The binder covers a surface formed by a helix, several strands and a short loop of a DUF3303 domain-containing protein from Chloroflexota. The starting design, a 91-residue minibinder, lays its second helix against the target helix and its fourth across that helix and the strands.

Target sequence: MLYLASLSHTPEKCPGVALEIRDRVLRMSSTMTDVLQSHGCTLQGAWVSKSAHLTFMVLDAPNAHAVDDAMVDLGLAVWNTATTYPVITLEEAVAGLPQ

Starting design: SKRGEIERAIERLIKAIKEGDNEEIERAFRRILEIVEGSAKLQRDAIELSEEKLAEEQAKEPNQKIRGGFAMALAILQMLVYNAEEAEAQQ

Computed backbone of the complex, before any changes:
Amino acid sequence: MLYLASLSHTPEKCPGVALEIRDRVLRMSSTMTDVLQSHGCTLQGAWVSKSAHLTFMVLDAPNAHAVDDAMVDLGLAVWNTATTYPVITLEEAVAGLPQ
Amino acid sequence: SKRGEIERAIERLIKAIKEGDNEEIERAFRRILEIVEGSAKLQRDAIELSEEKLAEEQAKEPNQKIRGGFAMALAILQMLVYNAEEAEAQQ
Repeated sequence: MLYLASLSHTPEKCPGVALEIRDRVLRMSSTMTDVLQSHGCTLQGAWVSKSAHLTFMVLDAPNAHAVDDAMVDLGLAVWNTATTYPVITLEEAVAGLPQ
Repeated sequence: SKRGEIERAIERLIKAIKEGDNEEIERAFRRILEIVEGSAKLQRDAIELSEEKLAEEQAKEPNQKIRGGFAMALAILQMLVYNAEEAEAQQ
């Protein structure tokens, strides 16, 4: 199932400014796909709004708790507030569900 | 050239993602950051080149875990190479 995670941080916690957060992101970069996979999650896409200090991630996951646990285990909840939404594609919404 | 060094570091990152070489992934990210430090132009170049090369690799990659790795790498570069205004102020 698809989930959209919205990750928001304050300007002073931005990896472009705070060396501690930058180092967390670099350490996360080496293990992120393995940590996600350990929760049954795969990253489908990610986007950053620099001026809004927001990251959006679309994840394929078994449930919302798996997404939440993955955000915690990645260390993202240390410097972000995460909001997770269950989503479907626009095509799925139009076609009606389930088949 | 420094743009050529960025391109090689991105290719190194792509190879590391395909191979699942976590230490090499981190080293490639650190190399990109080292090259672009203090230069808003090089930071924009790194983002532009990454969007081009990583999106291309993601689109043709059949393995979903590796596709996720390319999506993650693009997001991480955008997080890390985000502050062009501070880089320009240091010049």

All structures and binding effects here are model predictions, and experiments might show otherwise. Each design is made from the best one so far, called the template, and compared with it. Substitutions are always in the binder.

## Design 1

The substitutions are F29->I in helix 2, and G69->V and M79->Y in helix 4. In the starting design, F29 rests on target S29, G69 grazes target T33, and M79 contacts target V25 and T55. Should these changes be made, recognition of the target is predicted to improve.

Y79 hydrogen-bonds to target H9 and lies against target P15 and V48. I29 meets target L26, while V69 remains marginal. A ring with a polar tip plausibly suits the mixed surface around Y79, though its contribution is not isolated. This design becomes the template.

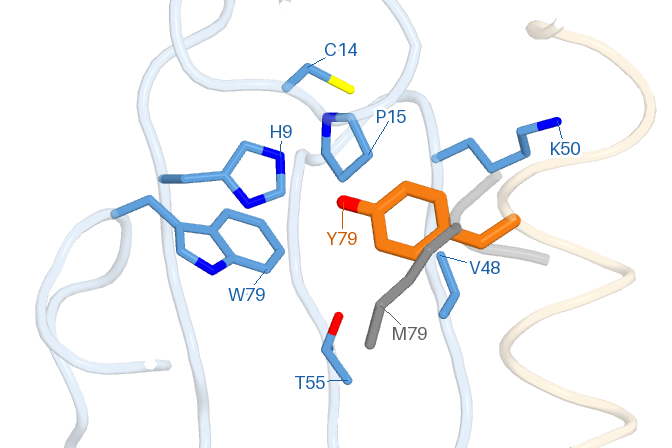
M79->Y near target H9, P15, V48 and T55, with the old side chain gray, the new one orange and target residues blue. The close-ups each come from a single predicted structure, whose polar contacts are dashed; some don't hold up in repeat predictions, and the text doesn't count them.

## Design 2

K65->H replaces a helix 4 lysine that touches target T33 and hydrogen-bonds to target Q37, and Y79->V replaces the tyrosine bonded to target H9. Per the model, the pair probably impairs recognition of the target.

H65 lies against target T42. V79 still reaches target P15 and V48, but its short, nonpolar side chain cannot bond to H9. Either lost hydrogen bond could contribute.

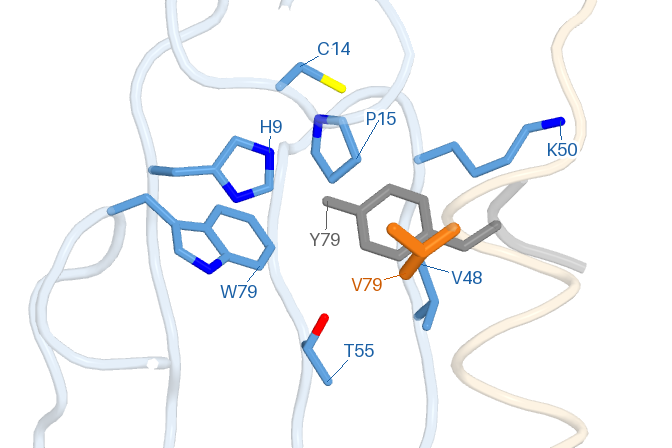
Y79->V near target H9, P15 and V48.

## Design 3

N22->D alters a helix 2 residue resting on target S30, and Y79->F removes the hydroxyl from the ring beside target H9. As a variant of the template, this design is predicted to be a far weaker binder.

The model cannot place it reliably on the target, so contacts cannot distinguish the effect of the added charge from that of the missing hydroxyl.

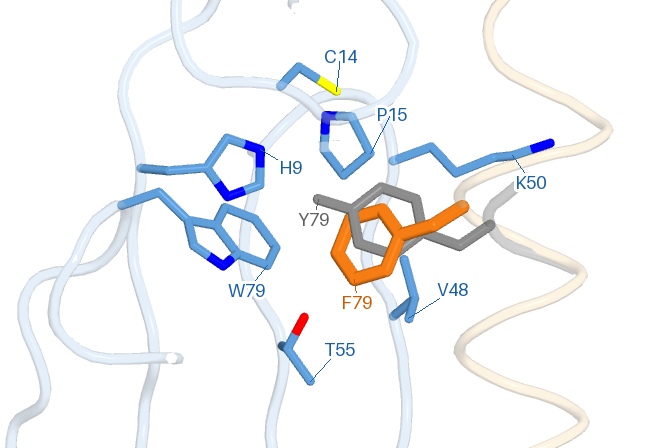
Y79->F near target H9, P15 and V48.

## Design 4

Q64->S shortens a helix 4 residue that touches and hydrogen-bonds to target Q44. Y79->N puts a small amide in place of the ring contacting target H9, P15 and V48. Together, the substitutions greatly reduce predicted affinity for the target.

No dependable binding geometry emerges. Both new side chains can form hydrogen bonds, but they may be too short to reach the former partners.

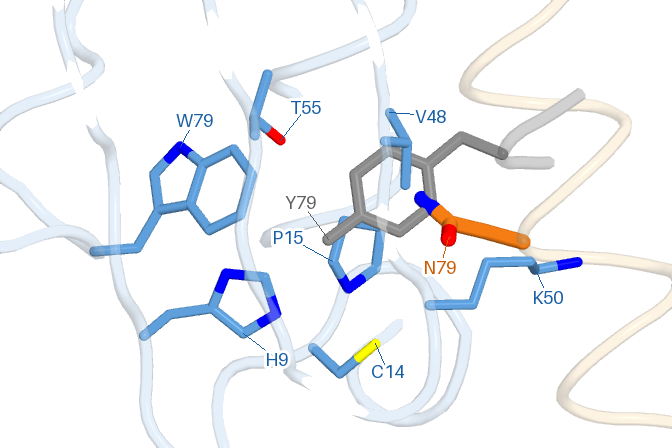
Y79->N near target H9, P15 and V48, with the variant overlaid on the template's pose.

## Design 5

K65->N replaces the lysine contacting target T33 and Q37, and Y82->W enlarges a helix 4 ring that only brushes target K50. The variant is expected to show weaker binding than the template.

N65 hydrogen-bonds to target T42, and W82 settles against target K50. These contacts do not clearly explain the decline, although they may be a poor exchange for those of the long, charged lysine.

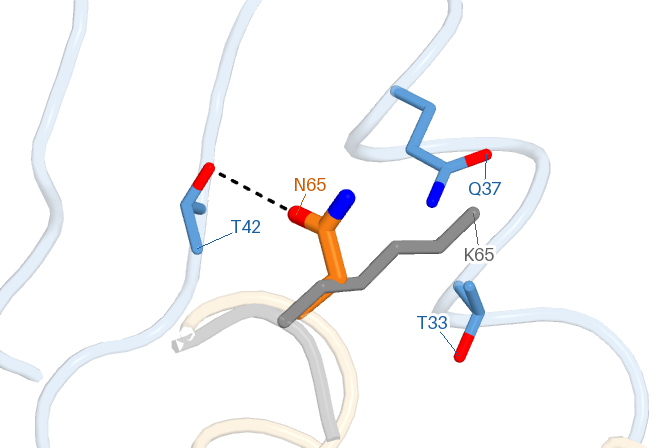
K65->N near target T33, Q37 and T42.

## Design 6

N22->D, beside target S30, is paired with L80->M in helix 4, where leucine touches target P15, R22 and L26. Should both be made, the model expects recognition of the target to improve greatly.

The binder shifts on the target. D22 stays on target S30, and M80 lies against target G16 and R22. Binder I25 and L33 gain contacts with target S30 and R22 respectively, and binder E37 forms a salt bridge with R22, while hydrogen bonds to target Q37 and Q44 disappear. Flexible, unbranched methionine may permit the new fit, but neither substitution is tested alone. Both are carried forward.

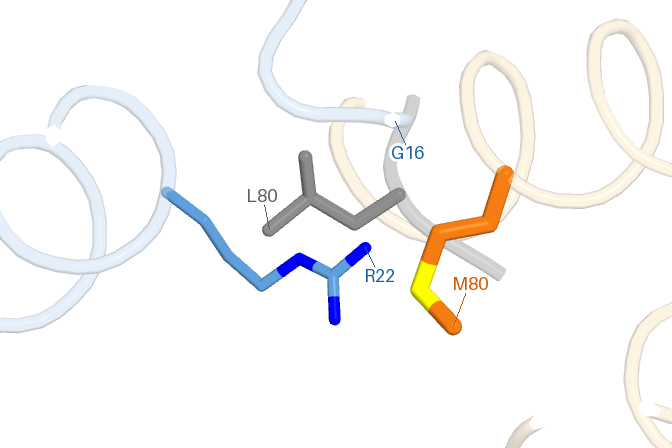
L80->M near target G16 and R22, with the old binder overlaid on the new pose.

## Design 7

This design combines I25->S, A71->L and Y79->F. I25 rests on target S30, and A71, in helix 4, grazes target L43 and A46. Y79 now sits among target H9, C14, P15, V48, K50 and H53, hydrogen-bonding to target T55 and the backbone of L54 and T55. Per the model, the combination probably impairs recognition.

F79 keeps the ring contacts but loses the hydrogen bonds, S25 has no lasting contact, and L71 remains peripheral. The tyrosine hydroxyl likely matters, although lost packing at position 25 may also count.

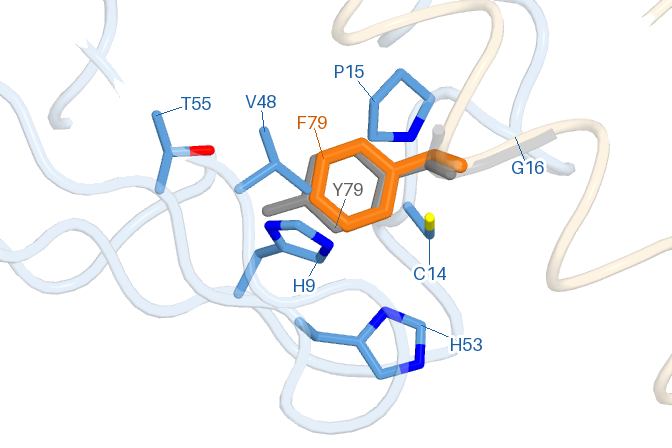
Y79->F near target H9, V48, H53 and T55.

## Design 8

Q78->Y replaces a helix 4 glutamine lying on target V48, and Y79->D replaces the ring in the pocket between target P15, V48 and H53. Relative to the template, this design is modelled as a far weaker binder.

Its position on the target is uncertain. A short, charged aspartate would probably fill the pocket poorly and be costly to bury.

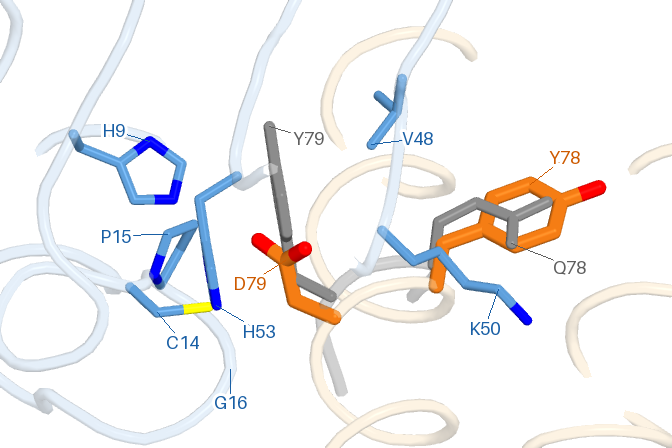
Y79->D and Q78->Y near target H9, P15, V48 and K50.

## Design 9

D21->N and S39->D alter loop residues with no persistent target contact, while N83->Y enlarges a helix 4 residue touching target V17. The substitutions sharply reduce computed affinity for the target.

The model finds no reliable arrangement for the complex. Tyrosine may crowd the target loop around V17, but effects on the binder's own loops cannot be excluded.

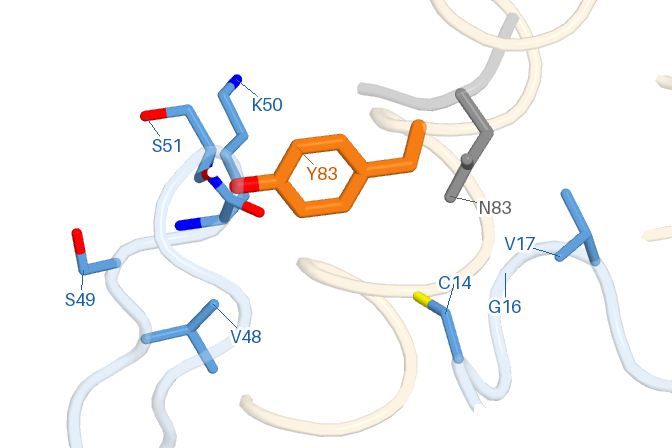
N83->Y near target G16, V17 and K50, with the variant overlaid on the template's pose.

## Design 10

Q43->I changes a helix 3 residue without stable target contact, and Y79->W enlarges the pocket ring bonded to target L54 and T55. The variant is expected to show much weaker binding than the template.

W79 occupies the same pocket, but trades those hydrogen bonds for one to the backbone of target K50. Binder Y82 also loses contact with target H53. Ring shape and polar-group placement appear to matter more than bulk, though I43 could act indirectly.

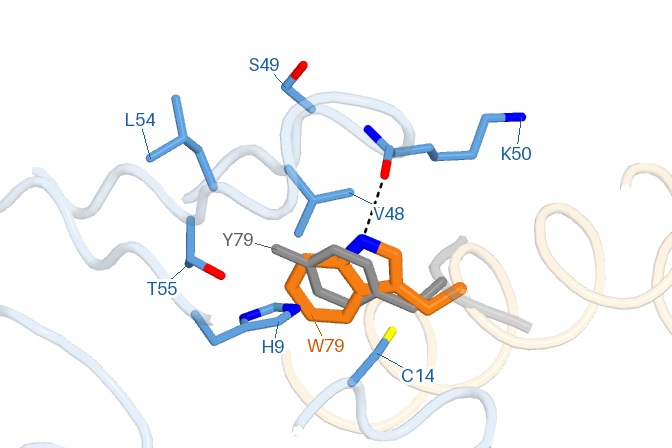
Y79->W near target H9, K50, L54 and T55.

## Design 11

The substitutions are E26->Q in helix 2, and A75->R and Y82->H in helix 4. E26 touches target L26 and R27 and hydrogen-bonds to target S30, A75 grazes target V48, and Y82 contacts target K50, S51 and H53. Should all three be made, predicted recognition deteriorates severely.

The variant cannot be placed with confidence, leaving the cause open. One possibility is that a long, charged arginine does not fit beside nonpolar target V48.

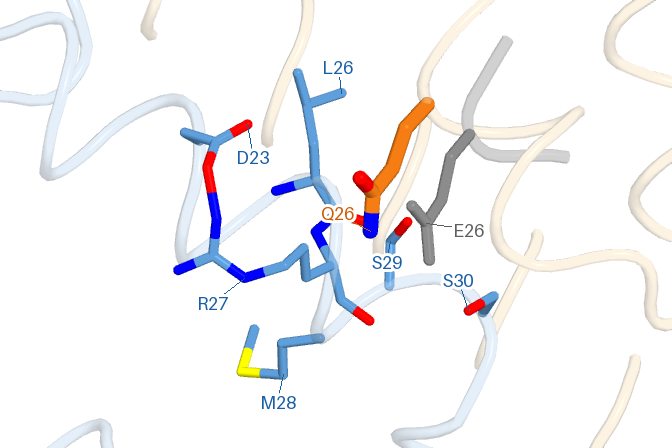
E26->Q near target L26, R27 and S30, with the variant overlaid on the template's pose.

## Design 12

I29->H replaces a nonpolar residue on target L26, and Y82->G removes the ring lying against target K50, S51 and H53. Per the model, the pair probably enhances recognition of the target.

H29 keeps the L26 contact and adds a hydrogen bond to target S29. G82 hardly reaches the target, but salt bridges appear from binder E85 to target K50 and from binder K65 to target D34. These polar gains may outweigh both the lost packing and the new proximity of binder D22 to the like-charged D34. This design becomes the template.

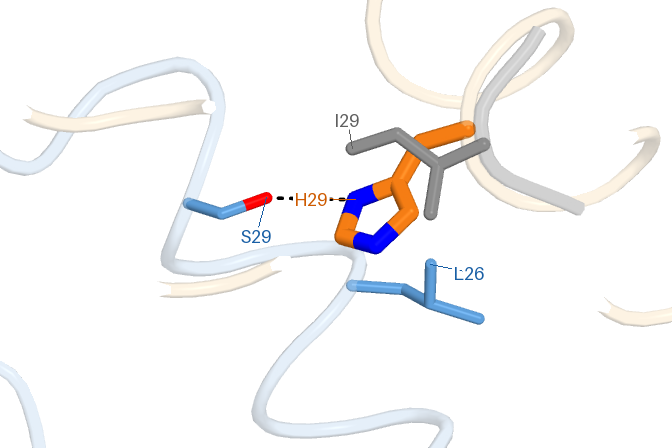
I29->H near target L26 and S29.

## Design 13

D22->V, R30->K and E85->Q alter three charged residues. D22 rests on target S30 near target D34, while R30, in helix 2, and E85, in helix 4, form salt bridges with target D23 and K50 respectively. As a variant of the template, this design is predicted to be a far weaker binder.

No trustworthy complex is obtained. Glutamine cannot form a salt bridge and lysine may not reproduce arginine's geometry, which could outweigh any relief of repulsion at position 22.

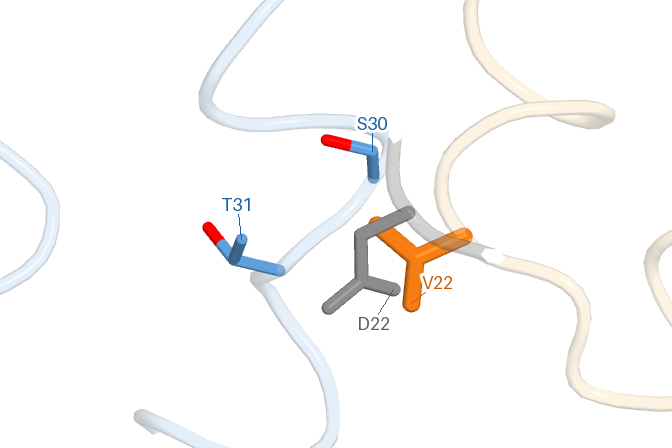
D22->V near target S30 and T31.

## Design 14

A71->M and V81->W enlarge two helix 4 residues, the first skimming target L43 and A46 and the second target K50. The substitutions reduce predicted affinity for the target.

M71 packs against target L43, G45 and A46, and W81 against K50. However, binder H29 and Q64 lose hydrogen bonds to target S29 and T33 respectively, and binder M72 leaves target V25. The added bulk may disturb the fit elsewhere.

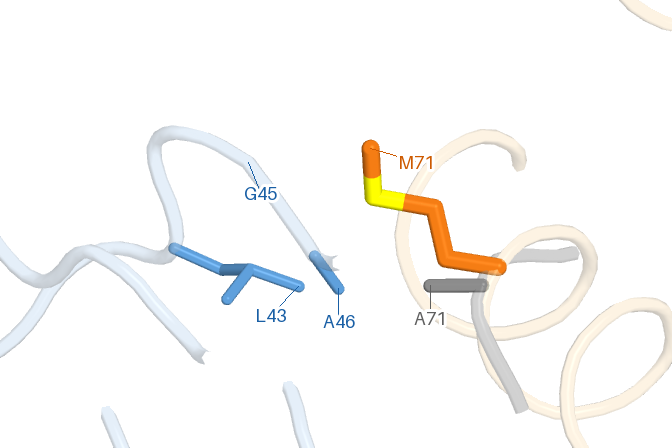
A71->M near target L43, G45 and A46.

## Design 15

V69->H replaces a valine lightly touching target S29 and S30, and N83->T replaces the asparagine on target V17. The variant is expected to bind much more weakly than the template.

H69 and T83 hydrogen-bond to the target backbone at S29 and G16 respectively. Meanwhile, binder Q64 and R67 lose hydrogen bonds to target T33 and L43, and binder E26 leaves target L26. The local gains may come at the expense of the binder's overall seating.

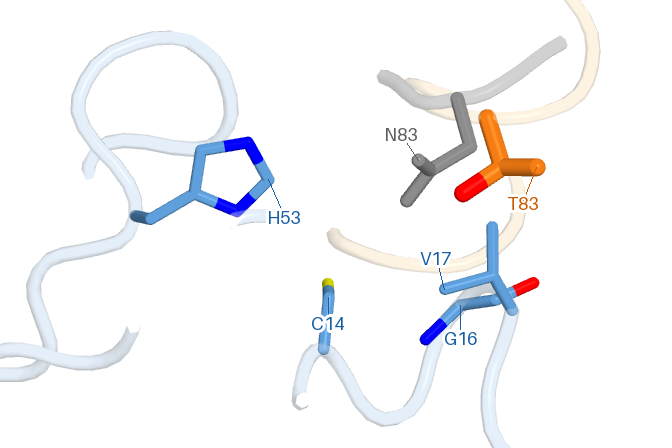
N83->T near target G16 and V17.

## Design 16

I25->Y, Y79->H and N83->V change residues that contact, respectively, target S30, the pocket beside target T55, and target V17. Should these be made, recognition is predicted to deteriorate markedly.

The binding geometry is unresolved. Histidine may be too short to reproduce tyrosine's hydrogen bonds, but the accompanying substitutions could also be responsible.

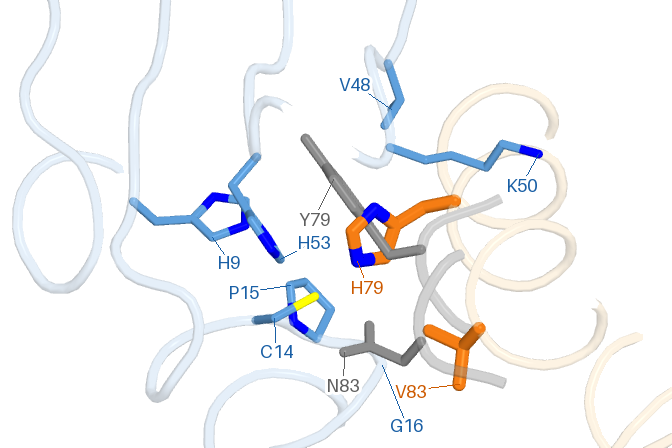
Y79->H and N83->V near target H9, P15, G16 and H53.

## Design 17

E26->D shortens a residue lying on target L26 and R27 near the like-charged target D23. E37->R reverses the charge of a loop residue paired with target R22. Per the model, the pair probably leaves recognition of the target about intact.

D26 retains only slight contact, R37 has no steady partner, and the bridge from binder K65 to target D34 is lost. The two missing salt bridges may contribute little, or reduced repulsion near D23 may compensate. The template is retained.

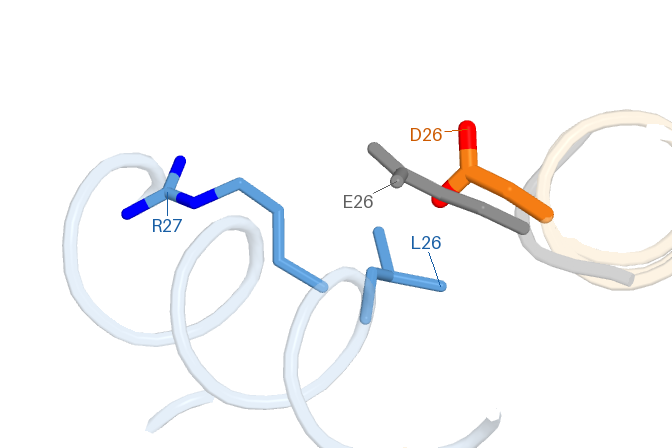
E26->D near target L26 and R27.

## The best design and what the target favors

Design 12 is the best overall, with a confidently modelled interface and far better predicted binding than the starting design. It carries N22->D, F29->H, G69->V, M79->Y, L80->M and Y82->G.

Final sequence: SKRGEIERAIERLIKAIKEGDDEEIERAHRRILEIVEGSAKLQRDAIELSEEKLAEEQAKEPNQKIRGVFAMALAILQYMVGNAEEAEAQQ

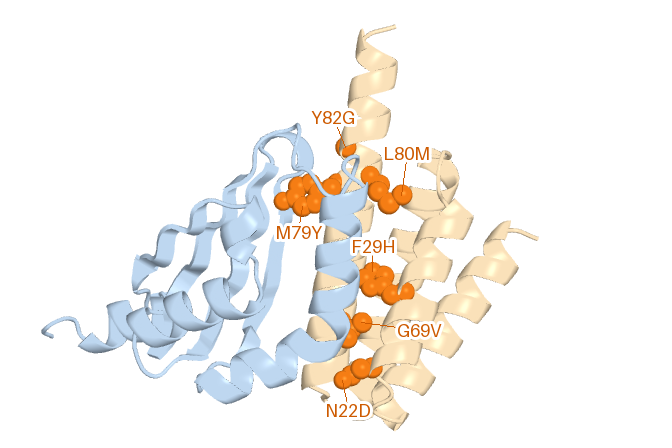
The final complex, with the target pale blue, the binder pale orange and side chains that differ from the start as orange spheres.

The predictions most consistently favor tyrosine at binder position 79, where its ring fills the pocket around target H9, P15, V48 and H53 and its hydroxyl can bond to target L54 and T55. Every design replacing it fares worse, although each also carries other changes. Nearby, the favored interface uses nonpolar side chains: binder M72 on target V25, M28 and M32, binder I76 on target R22 and V25, and binder M80 on target G16 and R22.

Along helix 2, the predictions favor packing by I25 and L33, and a residue such as H29 that both touches target L26 and bonds to target S29. They also favor keeping the complementary charges of binder R30 and E85, opposite target D23 and K50, and the hydrogen bonds of binder Q64 and R67. The salt bridges of binder E37 and K65 appear more dispensable, as does a ring at position 82.

Designs that enlarge binder A71, A75 or V81, or replace N83, all fare worse in the model, though none of these changes is isolated. The predictions argue against adding local contacts at the cost of the hydrogen bonds that seat the two helices.